# A helical minibinder against an ECF-type sigma factor

A phenylalanine on one of the target's helices lay within reach of side chains from two different binder helices. Around it were other nonpolar and aromatic residues, with charged ones toward the edges of the site. The target was an ECF-type RNA polymerase sigma factor from Bacillaceae, possibly represented by a single domain, and the binder was a 63-residue helical miniprotein. Every complex described here was modeled, and every binding outcome is a prediction drawn from those models, not a measurement.

Target sequence: MGTNQESLQLLQKIQNGSRLAFDTFYKMHYPLVFNISLNILKDHSEAEDVSHDVFLEVFQKIEHYDATKGSVRSWLAVMTKSRSLDRLRKKRPLLINRLEYLLKDEEKGADLQFLSELQRHLIVDALKQIPTEQREAIIRSYFRGETHSEIATTMDKPLGSIKSLIRYGLNNLRKQKSLLNWVESEGGKKKNG

Starting binder sequence: MSPEEIEFVLKLLIRLRRQGRRSGSSSEEYERTFERIARVFGLSPEERELLRRLVEEEIRRLR

The predicted pose of the binder on its target:
Amino acid sequence: MGTNQESLQLLQKIQNGSRLAFDTFYKMHYPLVFNISLNILKDHSEAEDVSHDVFLEVFQKIEHYDATKGSVRSWLAVMTKSRSLDRLRKKRPLLINRLEYLLKDEEKGADLQFLSELQRHLIVDALKQIPTEQREAIIRSYFRGETHSEIATTMDKPLGSIKSLIRYGLNNLRKQKSLLNWVESEGGKKKNG
Amino acid sequence: MSPEEIEFVLKLLIRLRRQGRRSGSSSEEYERTFERIARVFGLSPEERELLRRLVEEEIRRLR
Repeated sequence: MGTNQESLQLLQKIQNGSRLAFDTFYKMHYPLVFNISLNILKDHSEAEDVSHDVFLEVFQKIEHYDATKGSVRSWLAVMTKSRSLDRLRKKRPLLINRLEYLLKDEEKGADLQFLSELQRHLIVDALKQIPTEQREAIIRSYFRGETHSEIATTMDKPLGSIKSLIRYGLNNLRKQKSLLNWVESEGGKKKNG
Repeated sequence: MSPEEIEFVLKLLIRLRRQGRRSGSSSEEYERTFERIARVFGLSPEERELLRRLVEEEIRRLR
């Protein structure tokens, strides 16, 4: 009997301090919460962390839950997706720090020459996956050392457009699967013999 | 409480504390949620004090 009416009754009892109601609610809904987060994060440990976030949020919002806005399962699904995406975004700063280090204009070409062949290959593959104008602007700025004004002249575009192309290009690089996989490998996902 | 339950509650409380510090939410909202969790899990006054201390230690370490 995992009906929405049953879930609503459990939430009321949890609000009144019932341990048994919480245990029942948790057991009833944990599979939904875990499976949604696992599908987004592809990592069991991260999905467990999201589950803790979601059930904490239940305690925080239990007085303000509004049954007229949707079912308990929908409410939990929305929270789970939100917390999973937040966690995925936190991994992006680590990737972006690595990209900014690799792409810094203040670094001399010698720093780029110290990159491993694998790191260079991953960056090249990621650049191939973004729109051509964004790729060209990034290459000119970070690998050729051109100023944004020089790029604007060469590409025959307004300066503001060059700044936008670079911003969008870096954001698209942050989303590239090859760079996300590289961050995963460096994090010790797999220690191949 | 079992070790697993203690760990679960501690993880919730650490997350709650971190959220309050970052969002600037009132201490009243933090205490309300803490009390709700404590009531549900039947924490004694001694367990509540211990968990508050452990949470503050963990927050200092994460600083």

That phenylalanine was the target's F59. The binder's first and second helices met the site, while the third made no steady contact. Each step applied one or two edits to the working design, the best sequence up to that point, and was compared with it. Edits always refer to binder residues.

## The faces of the first and second helices

Step 1 combined E5M and F8D in the first helix, and predicted affinity fell sharply. Binder E5 had formed a salt bridge with the target's R19, and binder F8 had rested against the target's F22, Y26 and H52. The variant could not be placed reliably on the target. Burying a charged aspartate among those rings would be costly, which made F8D the likelier cause, although the pairing left this unproven. Neither edit was kept.

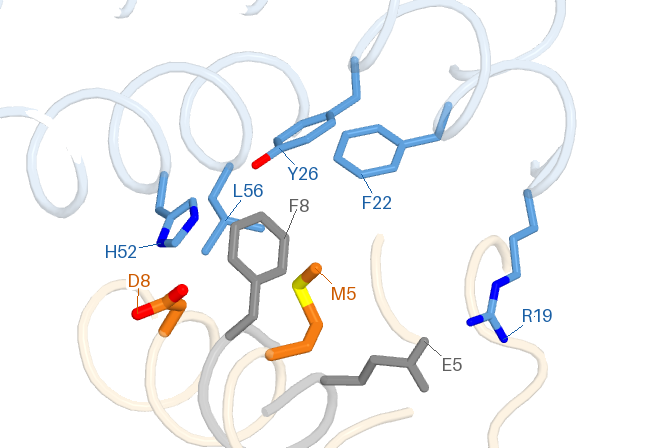
F8D and E5M beside target R19, F22, Y26, H52 and L56, with old side chains in gray, new ones in orange and target residues in blue. Only one of the repeated predictions is pictured each time, with dashes for its possible hydrogen bonds; the text follows the consensus of the predictions, so the two can differ.

In step 2, R32K and F41D together underperformed badly in silico and were dropped. Both sat in the second helix, where R32 had no lasting contact and F41 lay against the target's R19, F22 and F59. No dependable binding mode emerged. An aspartate might in principle pair with R19, but it could not replace a ring between phenylalanines, so suspicion fell mainly on F41D.

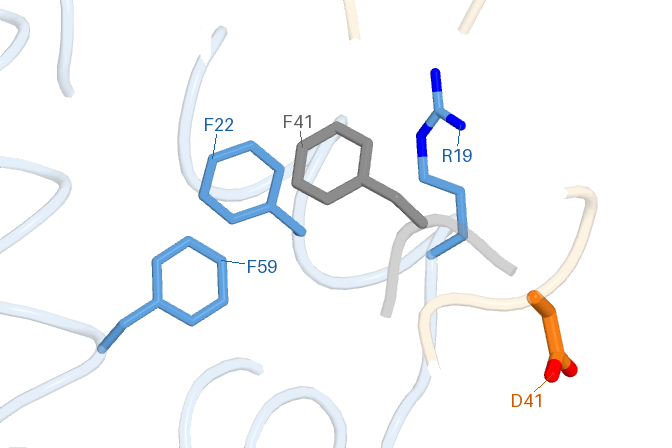
F41D near target R19, F22 and F59, with the variant laid onto the earlier design's pose.

Step 3, V40P, was predicted to be severely harmful. The valine, late in the second helix, had nestled against the target's G17, R19, F22 and F59, and with proline there the complex became uncertain. Proline lacks the backbone NH needed for helical hydrogen bonding, so it probably disturbed the helix as well as the local fit. The valine stayed.

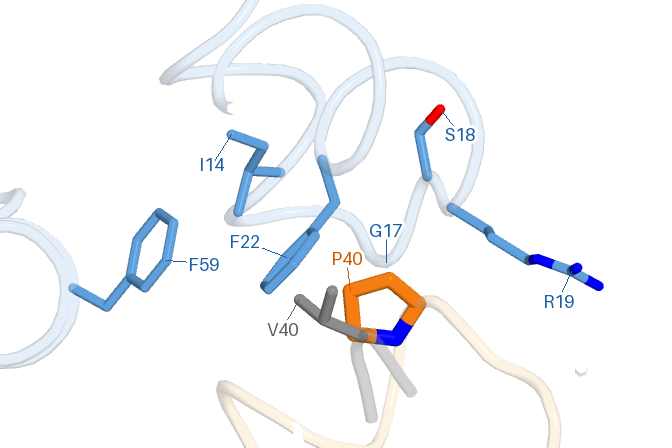
V40P among target I14, G17, S18, R19, F22 and F59.

With R15Q and L16V in step 4, predicted affinity was much lower. In the first helix, binder R15 had been salt-bridged to the target's D49 and D53 while leaning on H52 and D53, and binder L16 had covered the target's L56 and Q60. The variant found no convincing placement. Glutamine removed the charge facing the acidic pair, and valine is shorter than leucine and less suited to a helix. Either could have been responsible, and both were discarded.

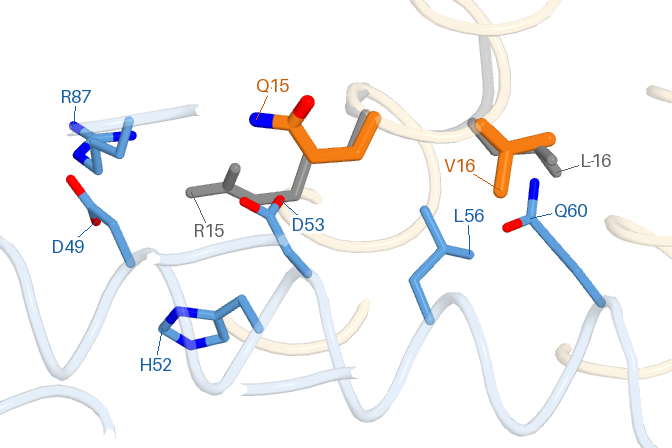
R15Q and L16V near target D49, H52, D53, L56, Q60 and R87, with the variant laid onto the earlier design's pose.

## Contacts around the target's N16 to R19 stretch, and their neighbors

Step 5 introduced R39K, which left predicted affinity essentially unchanged. The arginine, in the second helix, had donated a hydrogen bond to the backbone of the target's N16, whereas the lysine simply lay against the target's G17. That hydrogen bond seemed to be replaceable by light contact with the loop. With no gain to show, the edit was not adopted.

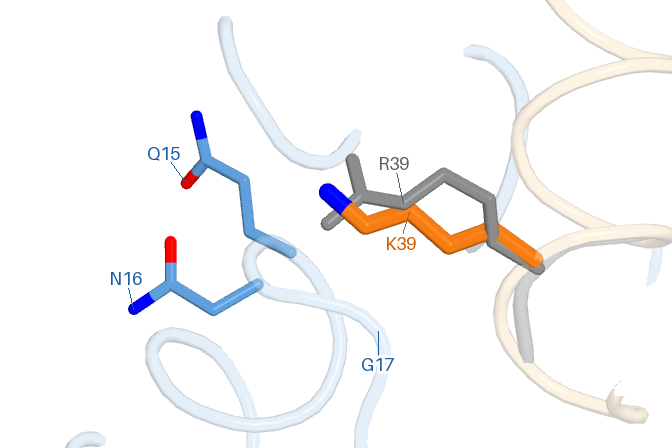
R39K beside target Q15, N16 and G17.

E5I, in step 6, was predicted to be harmless but no improvement. The salt bridge to the target's R19 gave way to nonpolar contact between the isoleucine and that same arginine. Exposed ion pairs often contribute little because water competes for both partners, which may have been the case here. The result also strengthened the case against F8D in step 1. The working design retained E5.

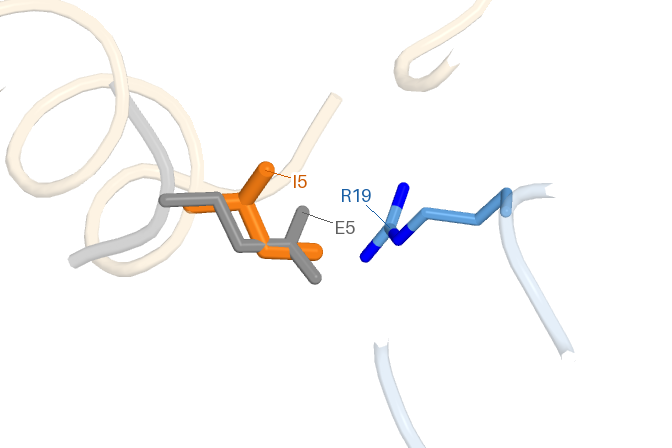
E5I next to target R19.

Step 7 paired L12A with R39G, and predicted affinity decreased steeply. Binder L12, in the first helix, had filled the space among the target's H52, L56 and F59, and binder R39 had supplied the bond to the N16 backbone. The model no longer settled on a trustworthy complex. Alanine would leave a hollow in a nonpolar patch, while glycine could loosen the second helix. The earlier tolerance for lysine at 39 did not clear glycine, so the blame could not be assigned, and neither edit went forward.

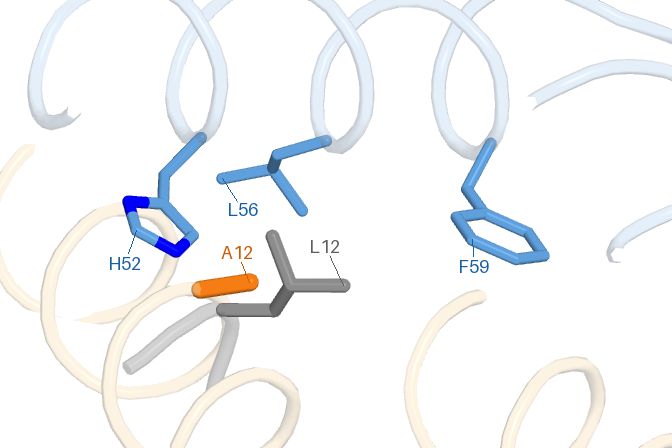
L12A facing target H52, L56 and F59, with the variant laid onto the earlier design's pose.

## The rim near K90 and E63

Step 8 was R22K, and it performed about as well in silico as the working design. Binder R22, in the loop after the first helix, had sat near the target's K90, placing positive charges close together. The lysine made no persistent contact. Relieving that proximity brought no evident benefit, perhaps because flexible, solvated side chains repel only weakly. R22 remained.

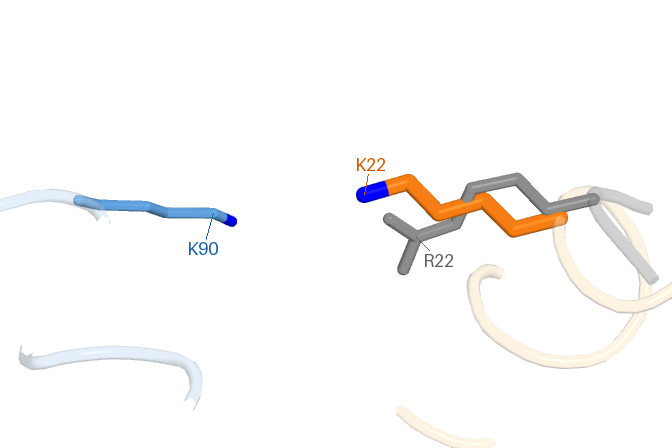
R22K and target K90.

For R36N in step 9, predicted affinity was lower. From the second helix, the arginine had hydrogen-bonded to the backbone of the target's F59, lain against I62 and formed a salt bridge with E63. Asparagine only grazed F59 and E63, and a new hydrogen bond from binder R39 to the target's Q15 backbone did not make up the difference. A short polar side chain apparently left this part of the site underfilled, and the edit was rejected.

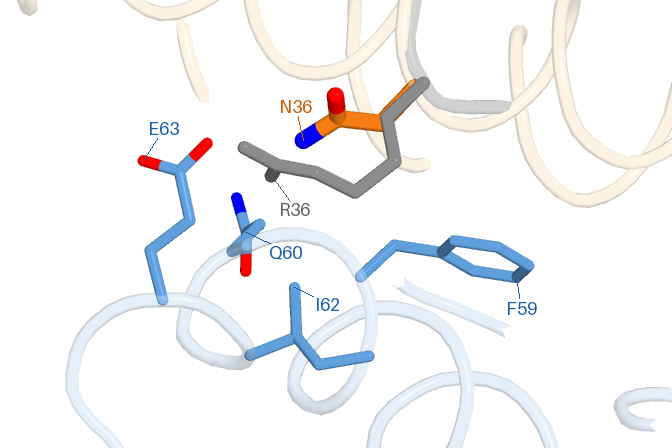
R36N near target F59, Q60, I62 and E63.

## Around the target's aromatic rings

Step 10 made the single edit F41L, which was predicted to be very harmful. The phenylalanine's contacts with the target's R19, F22 and F59 were replaced by no well-defined arrangement at all. Leucine is nonpolar, so hydrophobicity alone was not enough. Taken with the aspartate of step 2, this suggested that the site needed the size and flat face of the ring, and F41 was retained.

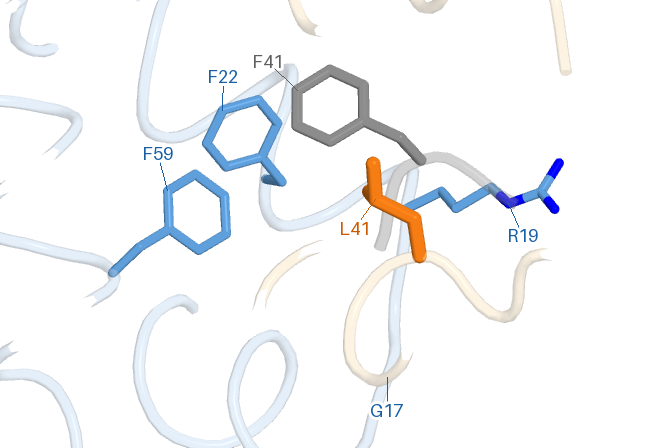
F41L among target G17, R19, F22 and F59.

F8H followed in step 11 and underperformed by a wide margin in silico. Where phenylalanine had fitted against the target's F22, Y26 and H52, the histidine variant gave no credible complex. Histidine is aromatic, but it is smaller and its ring nitrogens need hydrogen-bonding partners. As with aspartate, polarity seemed unwelcome in this cluster, so F8 stayed.

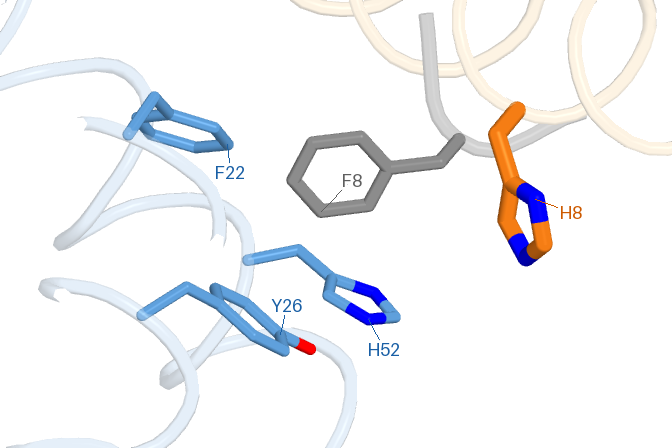
F8H against target F22, Y26 and H52.

Step 12 brought together R32K and R36L, and predicted affinity increased. Leucine at 36 gave up the arginine's polar bonds and its contact with the target's I62, settling instead against the target's Q15 and F59. Lysine at 32, a position previously without steady contact, took over the salt bridge to the target's E63. The two residues, a helical turn apart, appeared to divide the work, with one covering nonpolar surface and the other pairing with the charge. Asparagine at 36 had done neither. The edits were not separated, so the credit belonged to the pair, and both entered the working design.

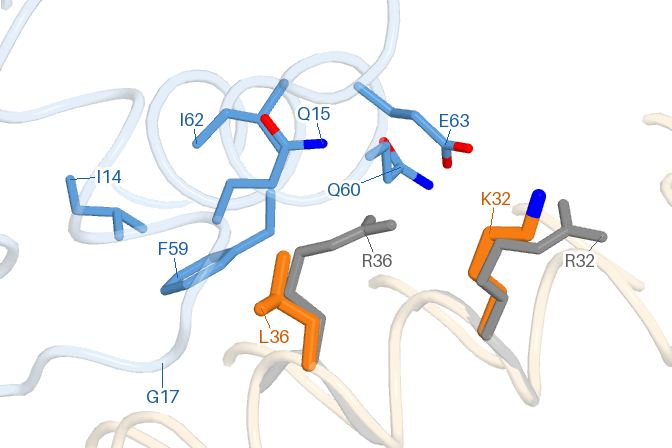
R36L and R32K near target I14, Q15, G17, F59, Q60, I62 and E63.

In step 13, F8Y and T33M lowered predicted affinity drastically. Binder F8 had still occupied the aromatic cluster, and binder T33, in the second helix, had touched the target's F59 and Q60. The variant's position on the target was left unresolved. Tyrosine's added hydroxyl would fit the pattern of polar groups faring poorly at 8, but the longer methionine could also have crowded F59. Both edits were set aside.

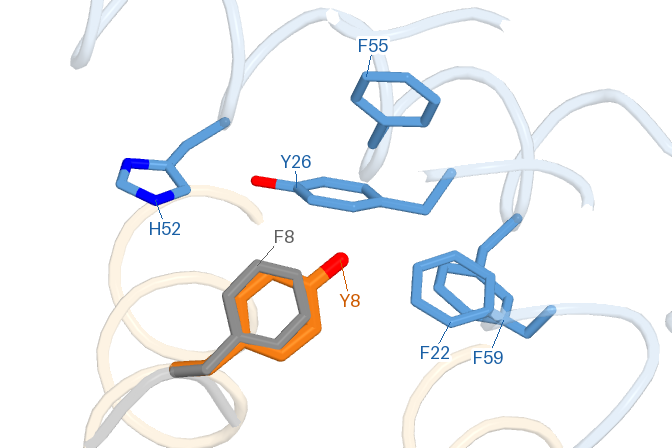
F8Y near target F22, Y26, H52, F55 and F59, with the variant laid onto the earlier design's pose.

## Charged contacts of the first helix

Step 14, R15K, outperformed the working design in silico and was carried forward. Like the arginine, the lysine formed salt bridges with the target's D49 and D53 and lay along D53. It lost steady contact with the target's H52 in this model and came near the like-charged R87 of the target. These changes did not explain the gain, although a compact ammonium group may suit the acidic pair better. Unlike the glutamine of step 4, lysine preserved the positive charge.

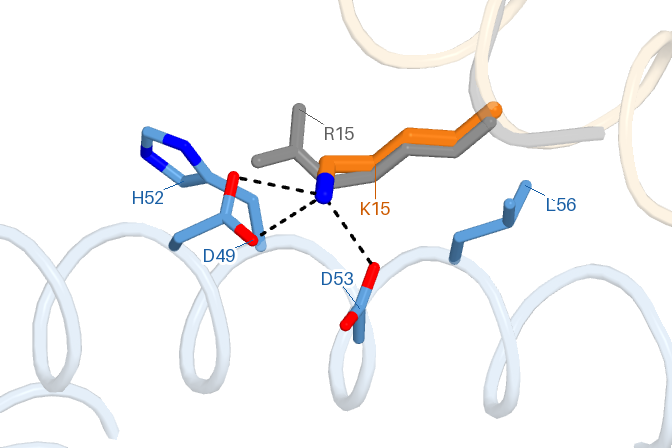
R15K facing target D49, H52, D53 and L56.

After E5A and G20L in step 15, predicted affinity was higher. Alanine at 5 gave up the salt bridge and only brushed the target's R19, while position 20 had no steady contact as either glycine or leucine. Elsewhere, binder R39 gained a hydrogen bond to the target's Q15 backbone. Both new residues favor helices, and leucine does so far more than glycine, so a steadier first helix was a plausible explanation. Neither edit was tested alone, and both joined the working design.

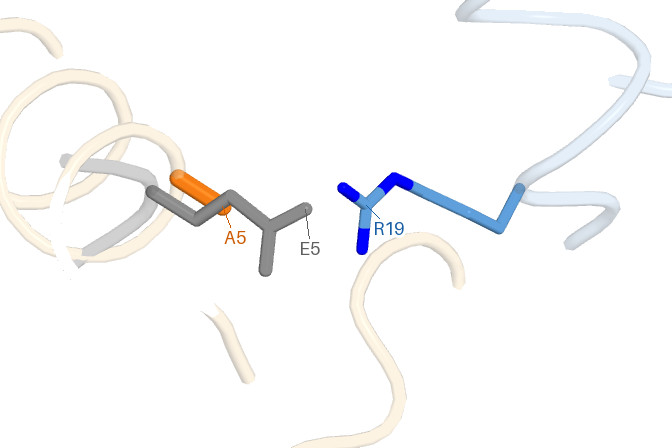
E5A beside target R19.

## The binder's edges and outer surface

Step 16 tried R39K with L43M, and the pair was predicted to be neutral. Lysine again traded a backbone hydrogen bond, this time to the target's Q15, for contact with the target's G17. Position 43, in the loop after the second helix, stayed clear of the target with either side chain. This echoed step 5, and the working design was left as it was.

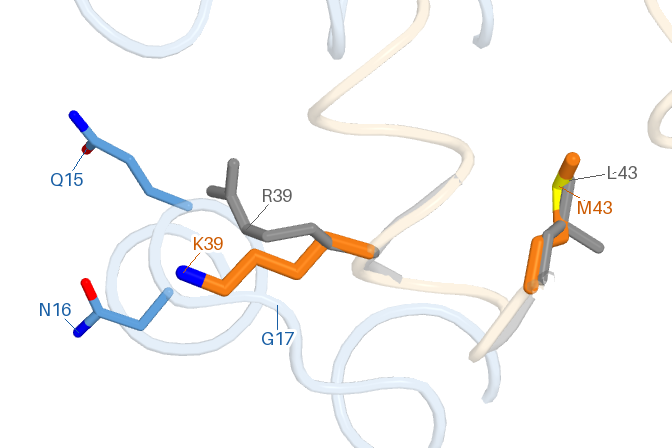
R39K and L43M, shown with target Q15, N16 and G17.

S27P and S44T, in step 17, barely moved predicted affinity and were not taken up. Neither position engaged the target before or after. Residue 27 sat near the start of the second helix, where proline is usually easier to accommodate than at a later position such as 40, and residue 44 was in a loop.

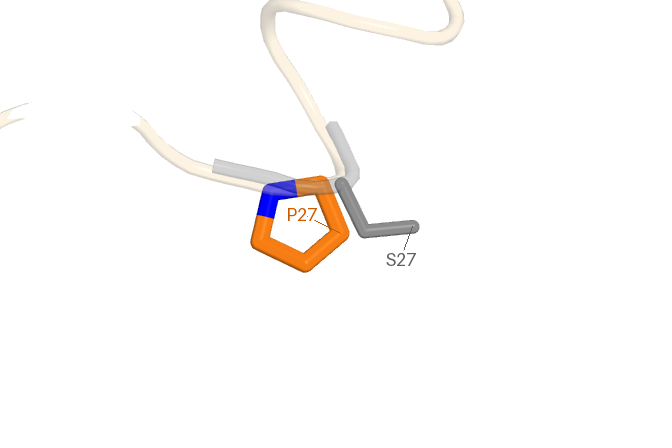
S27P, with no target residue close enough to be drawn.

Step 18 combined R48K and R63Q, which performed on a par with the working design in silico. Position 48 lay in the third helix and position 63 at the C-terminus, and neither the old nor the new side chains held any contact with the target. Changes away from the site seemed to matter little here, and these were not kept.

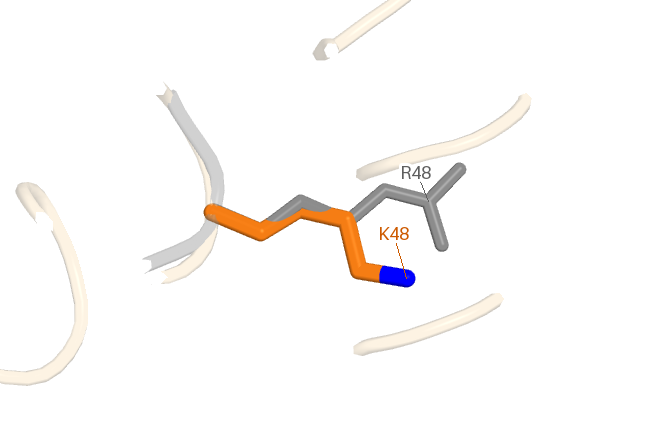
R48K, with no target residue near enough to be shown.

## The resulting interface

The best design was the one reached in step 15, carrying E5A, R15K, G20L, R32K and R36L. It far outperformed the starting binder in silico, and its interface was modeled with confidence.

Final binder sequence: MSPEAIEFVLKLLIKLRRQLRRSGSSSEEYEKTFELIARVFGLSPEERELLRRLVEEEIRRLR

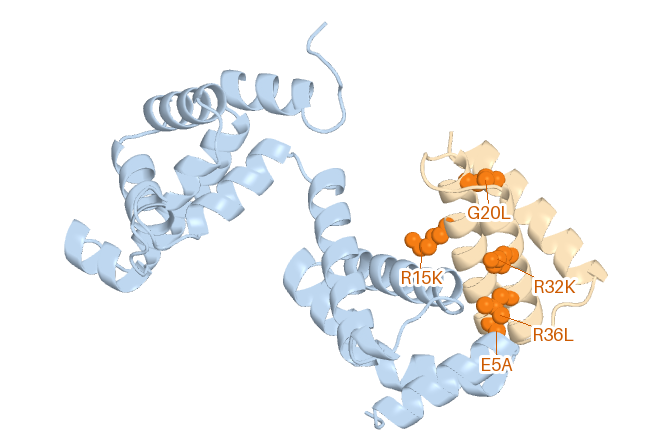
The whole final complex, with the target in pale blue, the binder in pale orange and the side chains that differ from the start as orange spheres.

The predictions favor a closely fitted nonpolar center. Binder F8 belongs against the target's F22, Y26 and H52, binder F41 against R19 and F22, and binder V40 against I14, G17, F22 and F59. Single edits support keeping each of these. Binder L12, L16, T33, L36 and I37 complete the cover over the target's L56, F59 and Q60, though the evidence for keeping them comes from paired edits or modeled contacts alone.

Around that center, the predictions favor lysine at binder position 15 for the target's D49 and D53, and lysine at 32 for the target's E63, combined with leucine at 36. Binder Q19 hydrogen-bonds to the target's Q60 but was never varied. Positions 22 and 39 accept arginine or lysine, and position 5 does not need its salt bridge, with alanine there favored alongside leucine at 20.

The predictions argue against polar replacements at 8, loss of the ring at 41, proline at 40 and a short polar residue at 36. Less directly, they also caution against shrinking the leucines at 12 and 16 or removing the positive charge at 15.